# Minibinder variants against Corynebacterium durum chorismate mutase

Target, chorismate mutase from *Corynebacterium durum*: HSLESERMSDGNKDQLSSIRKEIDQIDCRLVEILKERQDLVNRASSLKKNEHAVRDSSRVEEVIKRVRGLAEKIGMSPEIVEKVYRPMIDAYIEYEMGEYRSSHTDREVVSDDETGSES

Starting minibinder: SPTFRSLRELAEYLIRRLREEARRTGSPFAQRVWRRAERALAAAAEDDDDEDDEEAAAYVIEAISKYQDFVYYNSQ

Predicted complex (target, then binder):
């Protein structure tokens, strides 16, 4: 009993240590993917003028609905996915706004052309 | 699509929309953006100079438009 219990405990420690290493590798891949996303959003913002300035500000909710649906399809908790995506998107937006202001605060940007008068 | 008679009306509309979005999404950054925009318009209104009012409105429109640009780029 105690010898078997100790071997089971030692086997559990080895399995837990192996699982921890796998999680560390996943975390590395997650950071790499977040960097790729950051780079793609940066490139997109550099290539296009904003033609959507006053159109629809509800696109975050559409993304959340989509990723929750993906989570359900693969058996992941959609609640976890939503709780990760909302602050992640907010963090990217805040970062990009800060970069924009840094590159434009030394020069006043005066533009009446951005009235958003499309109808 | 709404039609606006002045830059201030457009800026105020954009502030109201962002305020509603911040409440719906719980985004702390969206809340900071619209509150800063609201303060800028209020400060300009204390000045009887119409050019200062139009400059503040243009600043607000640009700031909120850039916020919504980045929402768009992050929501693809």
């Amino acid at each position: 009993h105690s010898l078997e219990s100790e071997r089971m405990s030692d086997g559990n420690k080895d399995q837990l240590s192996s699982i921890r290493k796998e999680i560390d590798q996943i975390d590395c891949r997650l950071v790499e993917i977040l960097k790729e996303r950051q780079d793609l959003v940066n490139r997109a913002s550099s290539l296009k003028k904003n033609e959507h300035a006053v159109r629809d500000s509800s696109r975050v909710e559409e993304v959340i609905k989509r990723v929750r649906g993906l989570a359900e399809k693969i058996g992941m908790s959609p609640e976890i996915v939503e709780k990760v995506y909302r602050p992640m998107i907010d963090a990217y937006i805040e970062y990009e706004m800060g970069e924009y202001r840094s590159s434009h605060t030394d020069r006043e940007v005066v533009s009446d052309d951005e009235t958003g008068s499309e109808s | 699509s709404p039609t606006f008679r002045s830059l201030r009306e457009l800026a105020e509309y954009l502030i109201r929309r962002l305020r509603e979005e911040a409440r719906r999404t719980g985004s702390p950054f969206a809340q900071r953006v619209w509150r800063r925009a609201e303060r800028a318009l209020a400060a300009a209104a204390e000045d009887d100079d119409d050019e200062d009012d139009e400059e503040a409105a243009a600043y607000v429109i640009e700031a909120i438009s850039k916020y919504q640009d980045f929402v768009y780029y992050n929501s693809q």

All structures and binding effects described here were predicted by computation, and none was measured.

## Variant 1: I61L and Y73L

Both changes lay in binder helix 3, where I61 had no steady target contact and Y73 rested against target A44 and S45. Predicted affinity decreased sharply relative to the starting design, which was kept. The variant could not be placed reliably on the target, so its contacts offered no explanation.

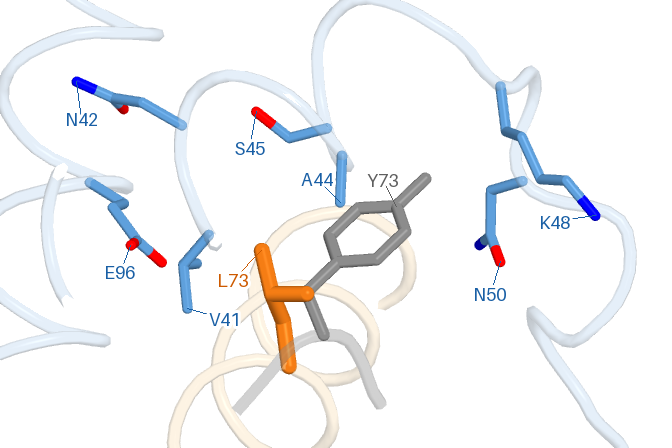
Y73L overlaid on the earlier pose, with the old side chain gray, the new one orange and target residues, including A44 and S45, blue. Dashes in these pictures mark polar contacts in a single prediction; the discussion ignores those that don't recur across predictions.

## Variant 2: S65Q and K66M

In binder helix 3, S65 grazed target A53 and K66 lay against target Y100. The pair of changes was far inferior by the score and was dropped. No dependable binding arrangement emerged, and the effects of the two changes could not be separated.

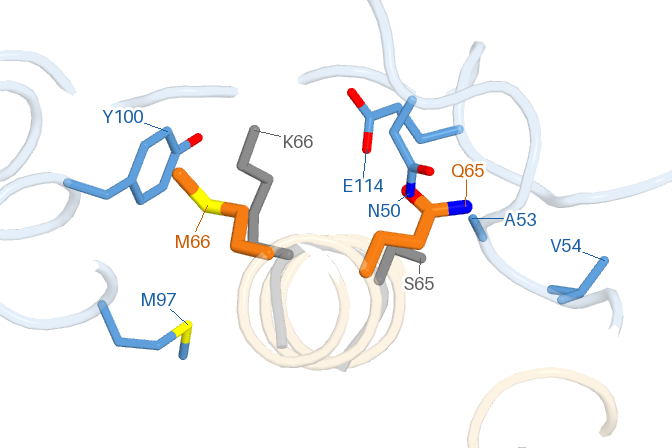
K66M and S65Q overlaid on the earlier pose, near target A53, V54, M97 and Y100.

## Variant 3: Q68F and Y73I

Binder Q68, also in helix 3, brushed target A53 and V54, while Y73 contacted target A44 and S45. Predicted binding was improved, and this became the best design so far.

I73 kept both partners and added target V41 and K48. F68 made no steady contact, and binder T25 gained one with target V60. A compact, branched side chain may have suited the small residues around target A44 better than a ring, although neither change was tested alone.

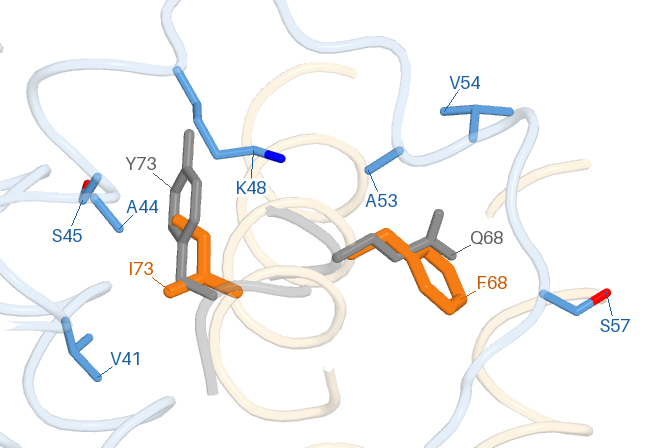
Y73I and Q68F with target V41, A44, S45, K48, A53 and V54.

## Variant 4: F29E

F29, in binder helix 2, packed against target I93, E94 and M97, and its backbone hydrogen-bonded to target D90. With glutamate there, predicted affinity was lower, and the change was discarded.

E29 still touched target E94 and M97 and formed a salt bridge with target R101, but lost the other two partners. Poorer nonpolar packing and a negative charge beside target E94 probably outweighed the new bridge.

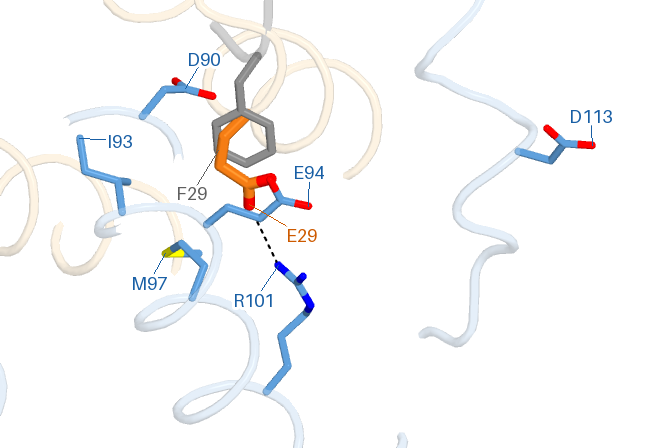
F29E with target D90, I93, E94, M97 and R101.

## Variant 5: F70L

From binder helix 3, F70 touched target I93, E96, M97 and Y100. Leucine was predicted to stabilize the complex, so F70L joined Q68F and Y73I in the best design so far.

L70 retained target I93, E96 and M97, while both it and binder E62 lost contact with target Y100. Binder N74 moved its packing from target I93 to I89. Leucine may have fitted this helical surface more comfortably than the larger ring.

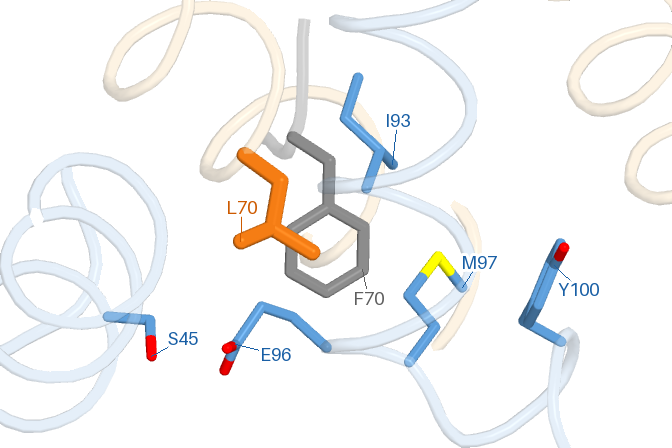
F70L with target S45, I93, E96, M97 and Y100.

## Variant 6: K66F and N74F

Binder K66 now lay against target M97. Further along helix 3, N74 hydrogen-bonded to target R37 through both backbone and side chain, and touched target V41 and I89. Predicted binding was greatly reduced, and neither change was kept.

The variant's placement was uncertain. Phenylalanine is bulky and cannot make asparagine's side-chain hydrogen bond, a plausible cost, but K66F may also have contributed.

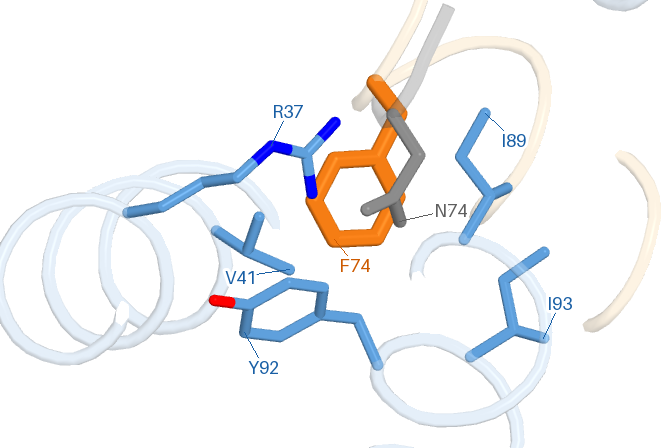
N74F overlaid on the earlier pose, near target R37, V41, I89 and I93.

## Variant 7: F29E in the F70L background

Binder F29 now touched target E99 as well as I93, E94 and M97, and retained its backbone bond to target D90. The change to glutamate left predicted affinity far lower and was rejected.

No reliable complex was obtained. As in variant 4, the likely problem was an acid replacing a hydrophobic ring on a nonpolar patch bordered by target acids.

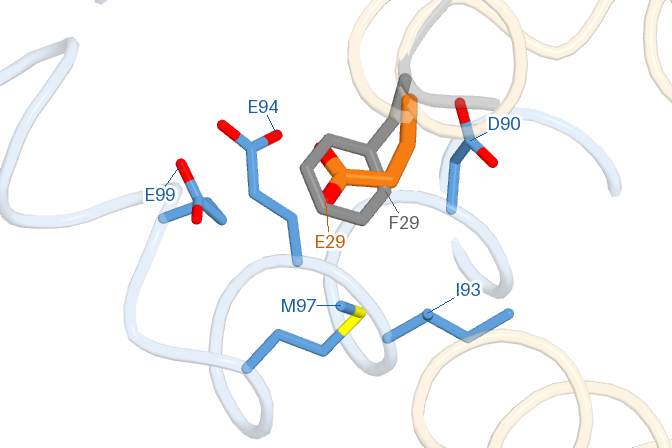
F29E overlaid on the earlier pose, near target I93, E94, M97 and E99.

## Variant 8: F29D and Y67F

Binder F29 in helix 2 and Y67 in helix 3 both covered target I93 and M97. Together the changes were predicted to destabilize the complex severely, and they were dropped.

The binder found no convincing position on the target. Aspartate probably shared glutamate's mismatch with this patch, though an effect of removing the Y67 hydroxyl could not be excluded.

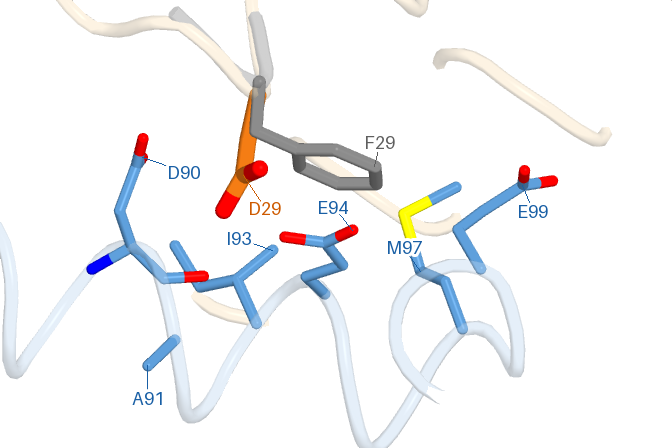
F29D overlaid on the earlier pose, near target D90, I93, E94 and M97.

## Variant 9: S27T, F68Y, D69E and L70Q

Binder loop residue S27 hydrogen-bonded to target D90. In helix 3, F68 now touched target V54 and S57, D69 touched target K49 and N50, and L70 touched target I93, E96 and M97. Predicted affinity decreased steeply, leaving the best design so far in place.

The new contacts could not be modelled with confidence. Polar glutamine may have been a poor substitute for leucine against target I93 and M97, but any of the changes could have contributed.

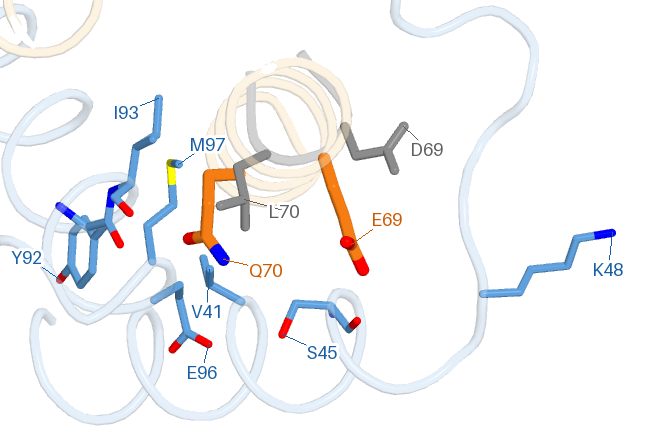
D69E and L70Q overlaid on the earlier pose, near target K48, I93, E96 and M97.

## Variant 10: F29N and R32N

In binder helix 2, F29 covered the patch around target I93 and M97, and R32 formed a salt bridge with target E94. By the score this variant was far inferior, and it was discarded.

N29 touched only target E94, and N32 had no steady partner. Binder T25 and N74 also lost their packing against target V60 and V41, respectively. Removing the hydrophobic ring seemed costly even without adding an acid, although the salt bridge disappeared at the same time.

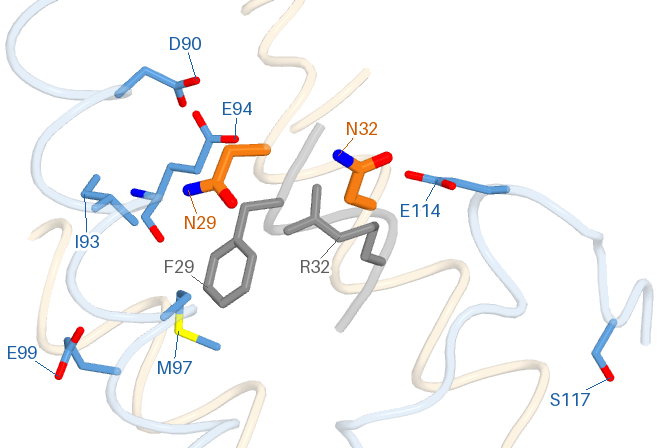
F29N and R32N with target D90, I93, E94 and M97.

## Variant 11: F29Y, A63Y, F68V and D69H

Binder F29 sat on target I93, E94, M97 and E99. In helix 3, A63 just reached target M97, F68 contacted target V54 and S57, and D69 contacted target K49 and N50. Predicted binding was reduced, so none of the changes was carried forward.

The binder shifted, and its E21 lost a hydrogen bond to target S57. Y29 packed against target D90, I93, E94 and M97, and Y63 against target M97. V68 met target A53 and V54, and H69 met target K49. Every new side chain made contact, so no single cause stood out.

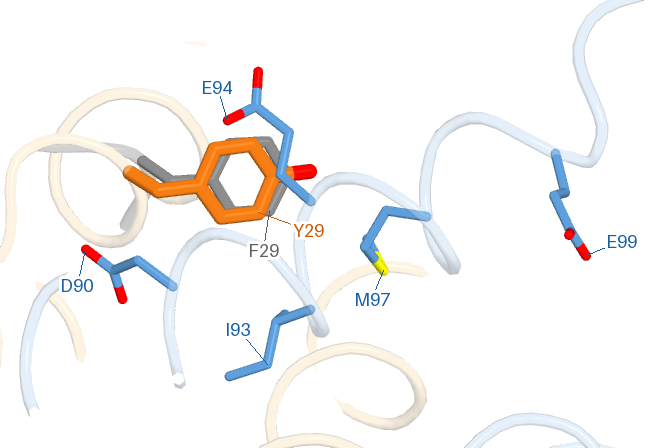
F29Y with target D90, I93, E94, M97 and E99.

## Variant 12: R17A and R32N

R17, in binder helix 1, lightly touched target V54, R55 and D56, while binder R32 paired with target E94. Predicted binding was essentially unchanged, and the variant was not adopted.

Neither new residue made steady contact. The binder shifted, losing the E21 bond to target S57 and the F29 backbone bond to target D90, while its T25 backbone bonded to target R86. The R32 salt bridge appeared dispensable here, pointing to F29N as the likelier cause in variant 10.

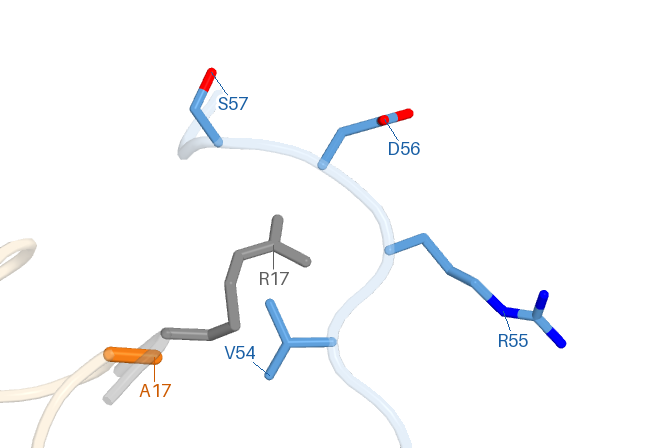
R17A with target V54, R55, D56 and S57.

## Variant 13: S65Q

S65, in binder helix 3, had only a glancing contact with target V54. Predicted affinity stayed about the same, and serine was retained.

Q65 found no steady partner. Binder R24 gained contact with target E61, while binder E21 lost its bond to target S57 and N74 its contact with target I89. The neutral result suggested that K66M had been the problem in variant 2, though the background differed.

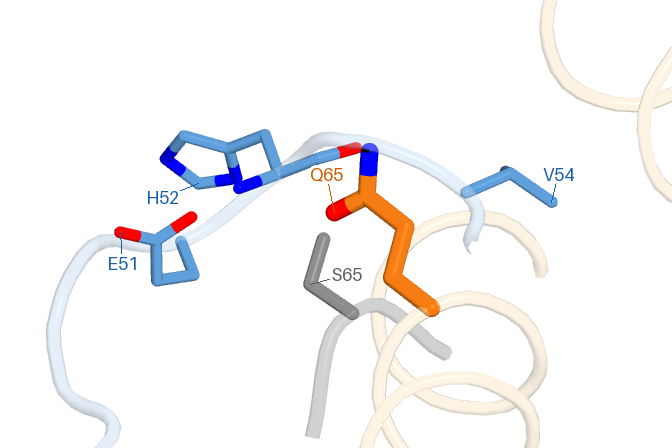
S65Q with target E51, H52 and V54.

## Variant 14: S75A

At the end of binder helix 3, S75 rested against target R59 and V63. Alanine left predicted binding practically unchanged and was not kept.

A75 held those contacts and added target V60, while binder E21 again lost its bond to target S57. The serine hydroxyl apparently contributed little.

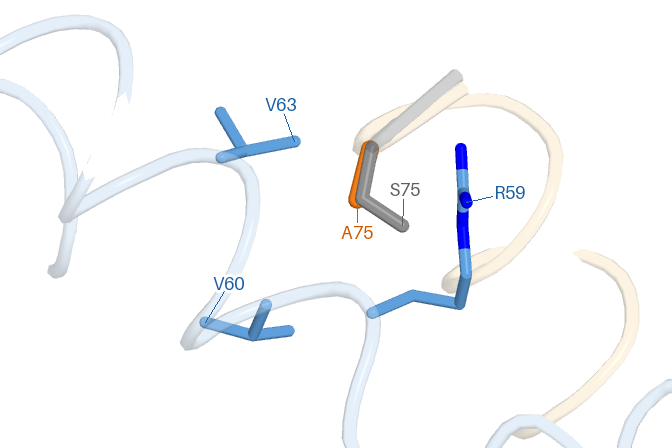
S75A with target R59, V60 and V63.

## Variant 15: R17E, R24E, S65Q and V71M

In binder helix 1, R17 skimmed target V54, R55 and D56, and R24 hydrogen-bonded to target S57. In helix 3, S65 grazed target V54, and V71 only just reached target V60 and I93. Predicted affinity increased, and all four changes entered the best design so far.

E17 and E24 both formed salt bridges with target R55, which binder E20 and E21 now contacted too. E24 also kept the bond to target S57. Q65 hydrogen-bonded to target H52, and M71 packed against target V60, I89 and I93. The acids probably complemented the target's arginine, and the longer methionine may have filled space that valine left open, but their separate contributions were unknown.

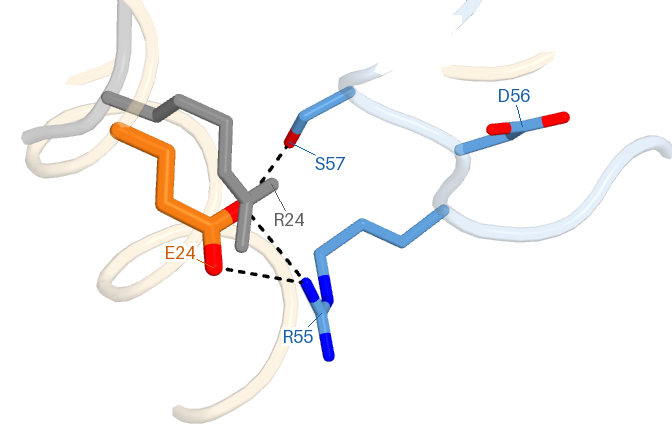
R24E with target R55, D56 and S57.

## Variant 16: L70V

Binder L70 lay against target I93, E96 and M97. Shortening it to valine was predicted to destabilize the complex strongly, so leucine stayed.

V70 kept target I93 and E96 but no longer reached M97. Binder D69 lost a hydrogen bond to target H52, and binder E24 and F68 lost packing against target S57 and A53. Valine was probably too short, and its branching next to the backbone is also less favorable in a helix.

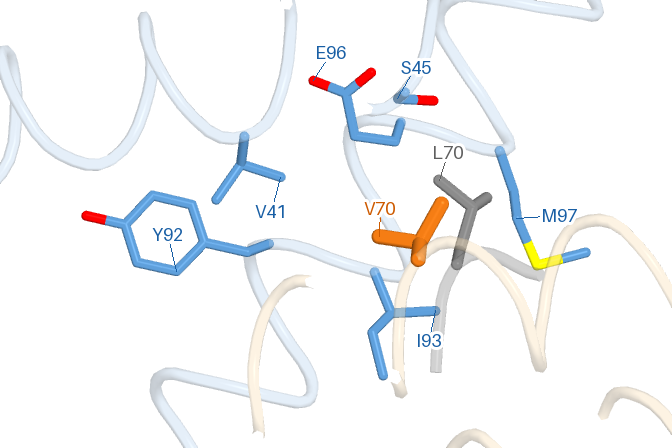
L70V with target V41, S45, I93, E96 and M97.

## Variant 17: E17Q, K66P, Y67I and Q76D

Binder E17 paired with target R55, K66 hydrogen-bonded to the backbone of target E96, and Y67 covered target I93 and M97. The binder's terminal Q76 brushed target R59 and R66. Predicted affinity was much lower, and the variant was dropped.

There was no trustworthy model of the complex. Proline may have distorted helix 3, although losing the E17 charge or the Y67 ring could also have mattered.

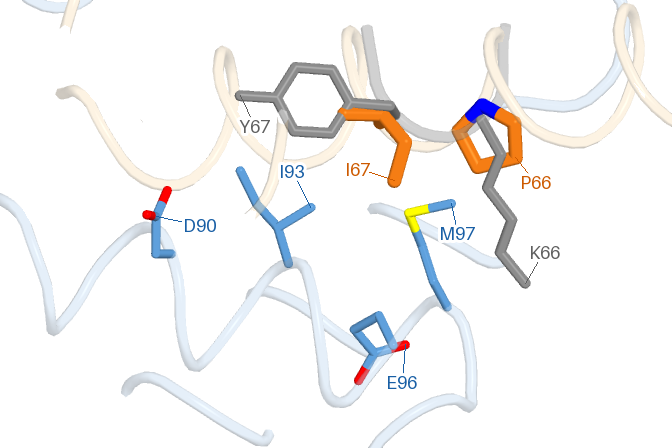
Y67I and K66P overlaid on the earlier pose, near target D90, I93, E96 and M97.

## Variant 18: E20K and E21N

In binder helix 1, E20 and E21 both touched target R55, and E21 also hydrogen-bonded to target S57. The variant was inferior by the score and was set aside.

K20 had no steady contact, and N21 bonded to the backbone of target S57. Binder E17 and E24, though unaltered, both lost their salt bridges to target R55. Making this face less negative probably loosened the whole cluster around that arginine.

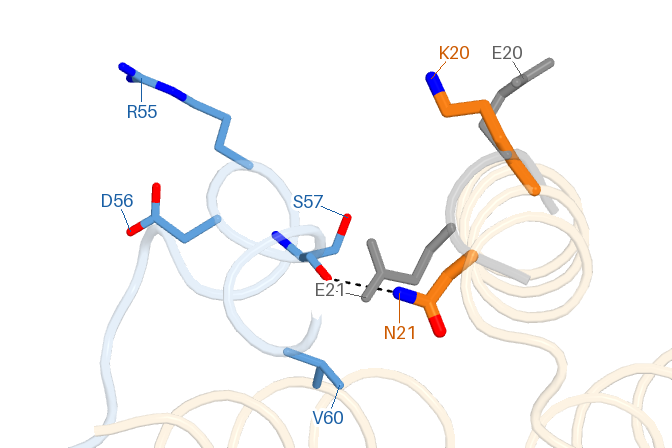
E21N and E20K with target R55, D56, S57 and V60.

## Variant 19: E17W and D69E

Binder E17 formed a salt bridge with target R55. Binder D69 formed one with target K48 and hydrogen-bonded to target H52 and the backbone of A53. Predicted binding was heavily reduced, and neither change was kept.

W17 lay against target R55 without a charge to pair with it, and binder E20, E21 and E24 lost interactions with that arginine. E69 only grazed target S45, K49 and V54. Its extra methylene may have misplaced the carboxylate, but both polar networks were disrupted, so neither change could be singled out.

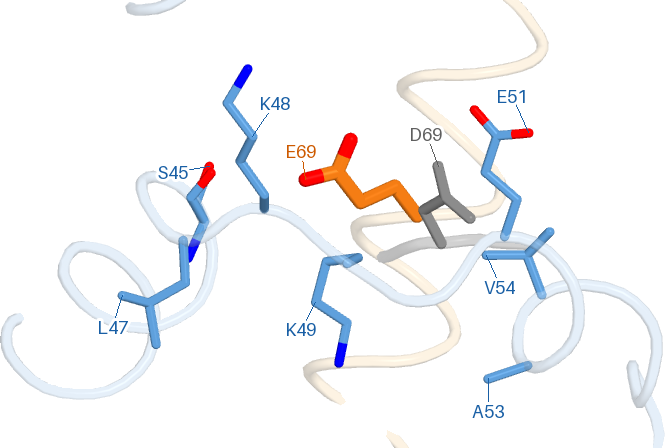
D69E with target S45, K48, K49, A53 and V54.

## Final design: R17E, R24E, S65Q, Q68F, F70L, V71M and Y73I

The best design overall was variant 15, which also carried the changes from variants 3 and 5. Its predicted affinity was far higher than that of the starting design, and its interface was modelled with confidence.

Final sequence: SPTFRSLRELAEYLIRELREEARETGSPFAQRVWRRAERALAAAAEDDDDEDDEEAAAYVIEAIQKYFDLMYINSQ

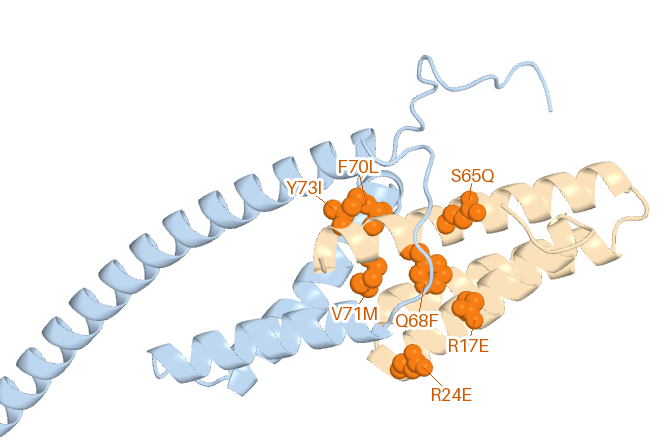
The final complex, with the target pale blue, the binder pale orange and side chains that differ from the start shown as orange spheres.

## What the predictions favored

The predictions favored hydrophobic cover over target I93 and M97, supplied by binder F29, Y67 and L70. The clearest evidence came from single changes: phenylalanine was superior to glutamate at position 29, and leucine to both phenylalanine and valine at 70. Nearby, binder M71 reached target V60, I89 and I93, and binder I73 fitted against target V41, A44, S45 and K48, though each arrived with other changes.

Along the target loop from K48 to D56, the favored contacts were largely polar. Binder glutamates 17, 20, 21 and 24 surrounded target R55, binder D69 engaged target K48, H52 and A53, and binder F68 packed alongside. Elsewhere, binder S27 and N74 hydrogen-bonded to target D90 and R37, though neither was tested alone. Binder positions 32, 65 and 75 appeared more tolerant.

The predictions argued against acidic or small polar residues at binder position 29, valine at 70, and fewer acids facing target R55. Less directly, since they occurred only in combinations, they also disfavored replacing binder K66, lengthening D69 to glutamate and putting phenylalanine at 74.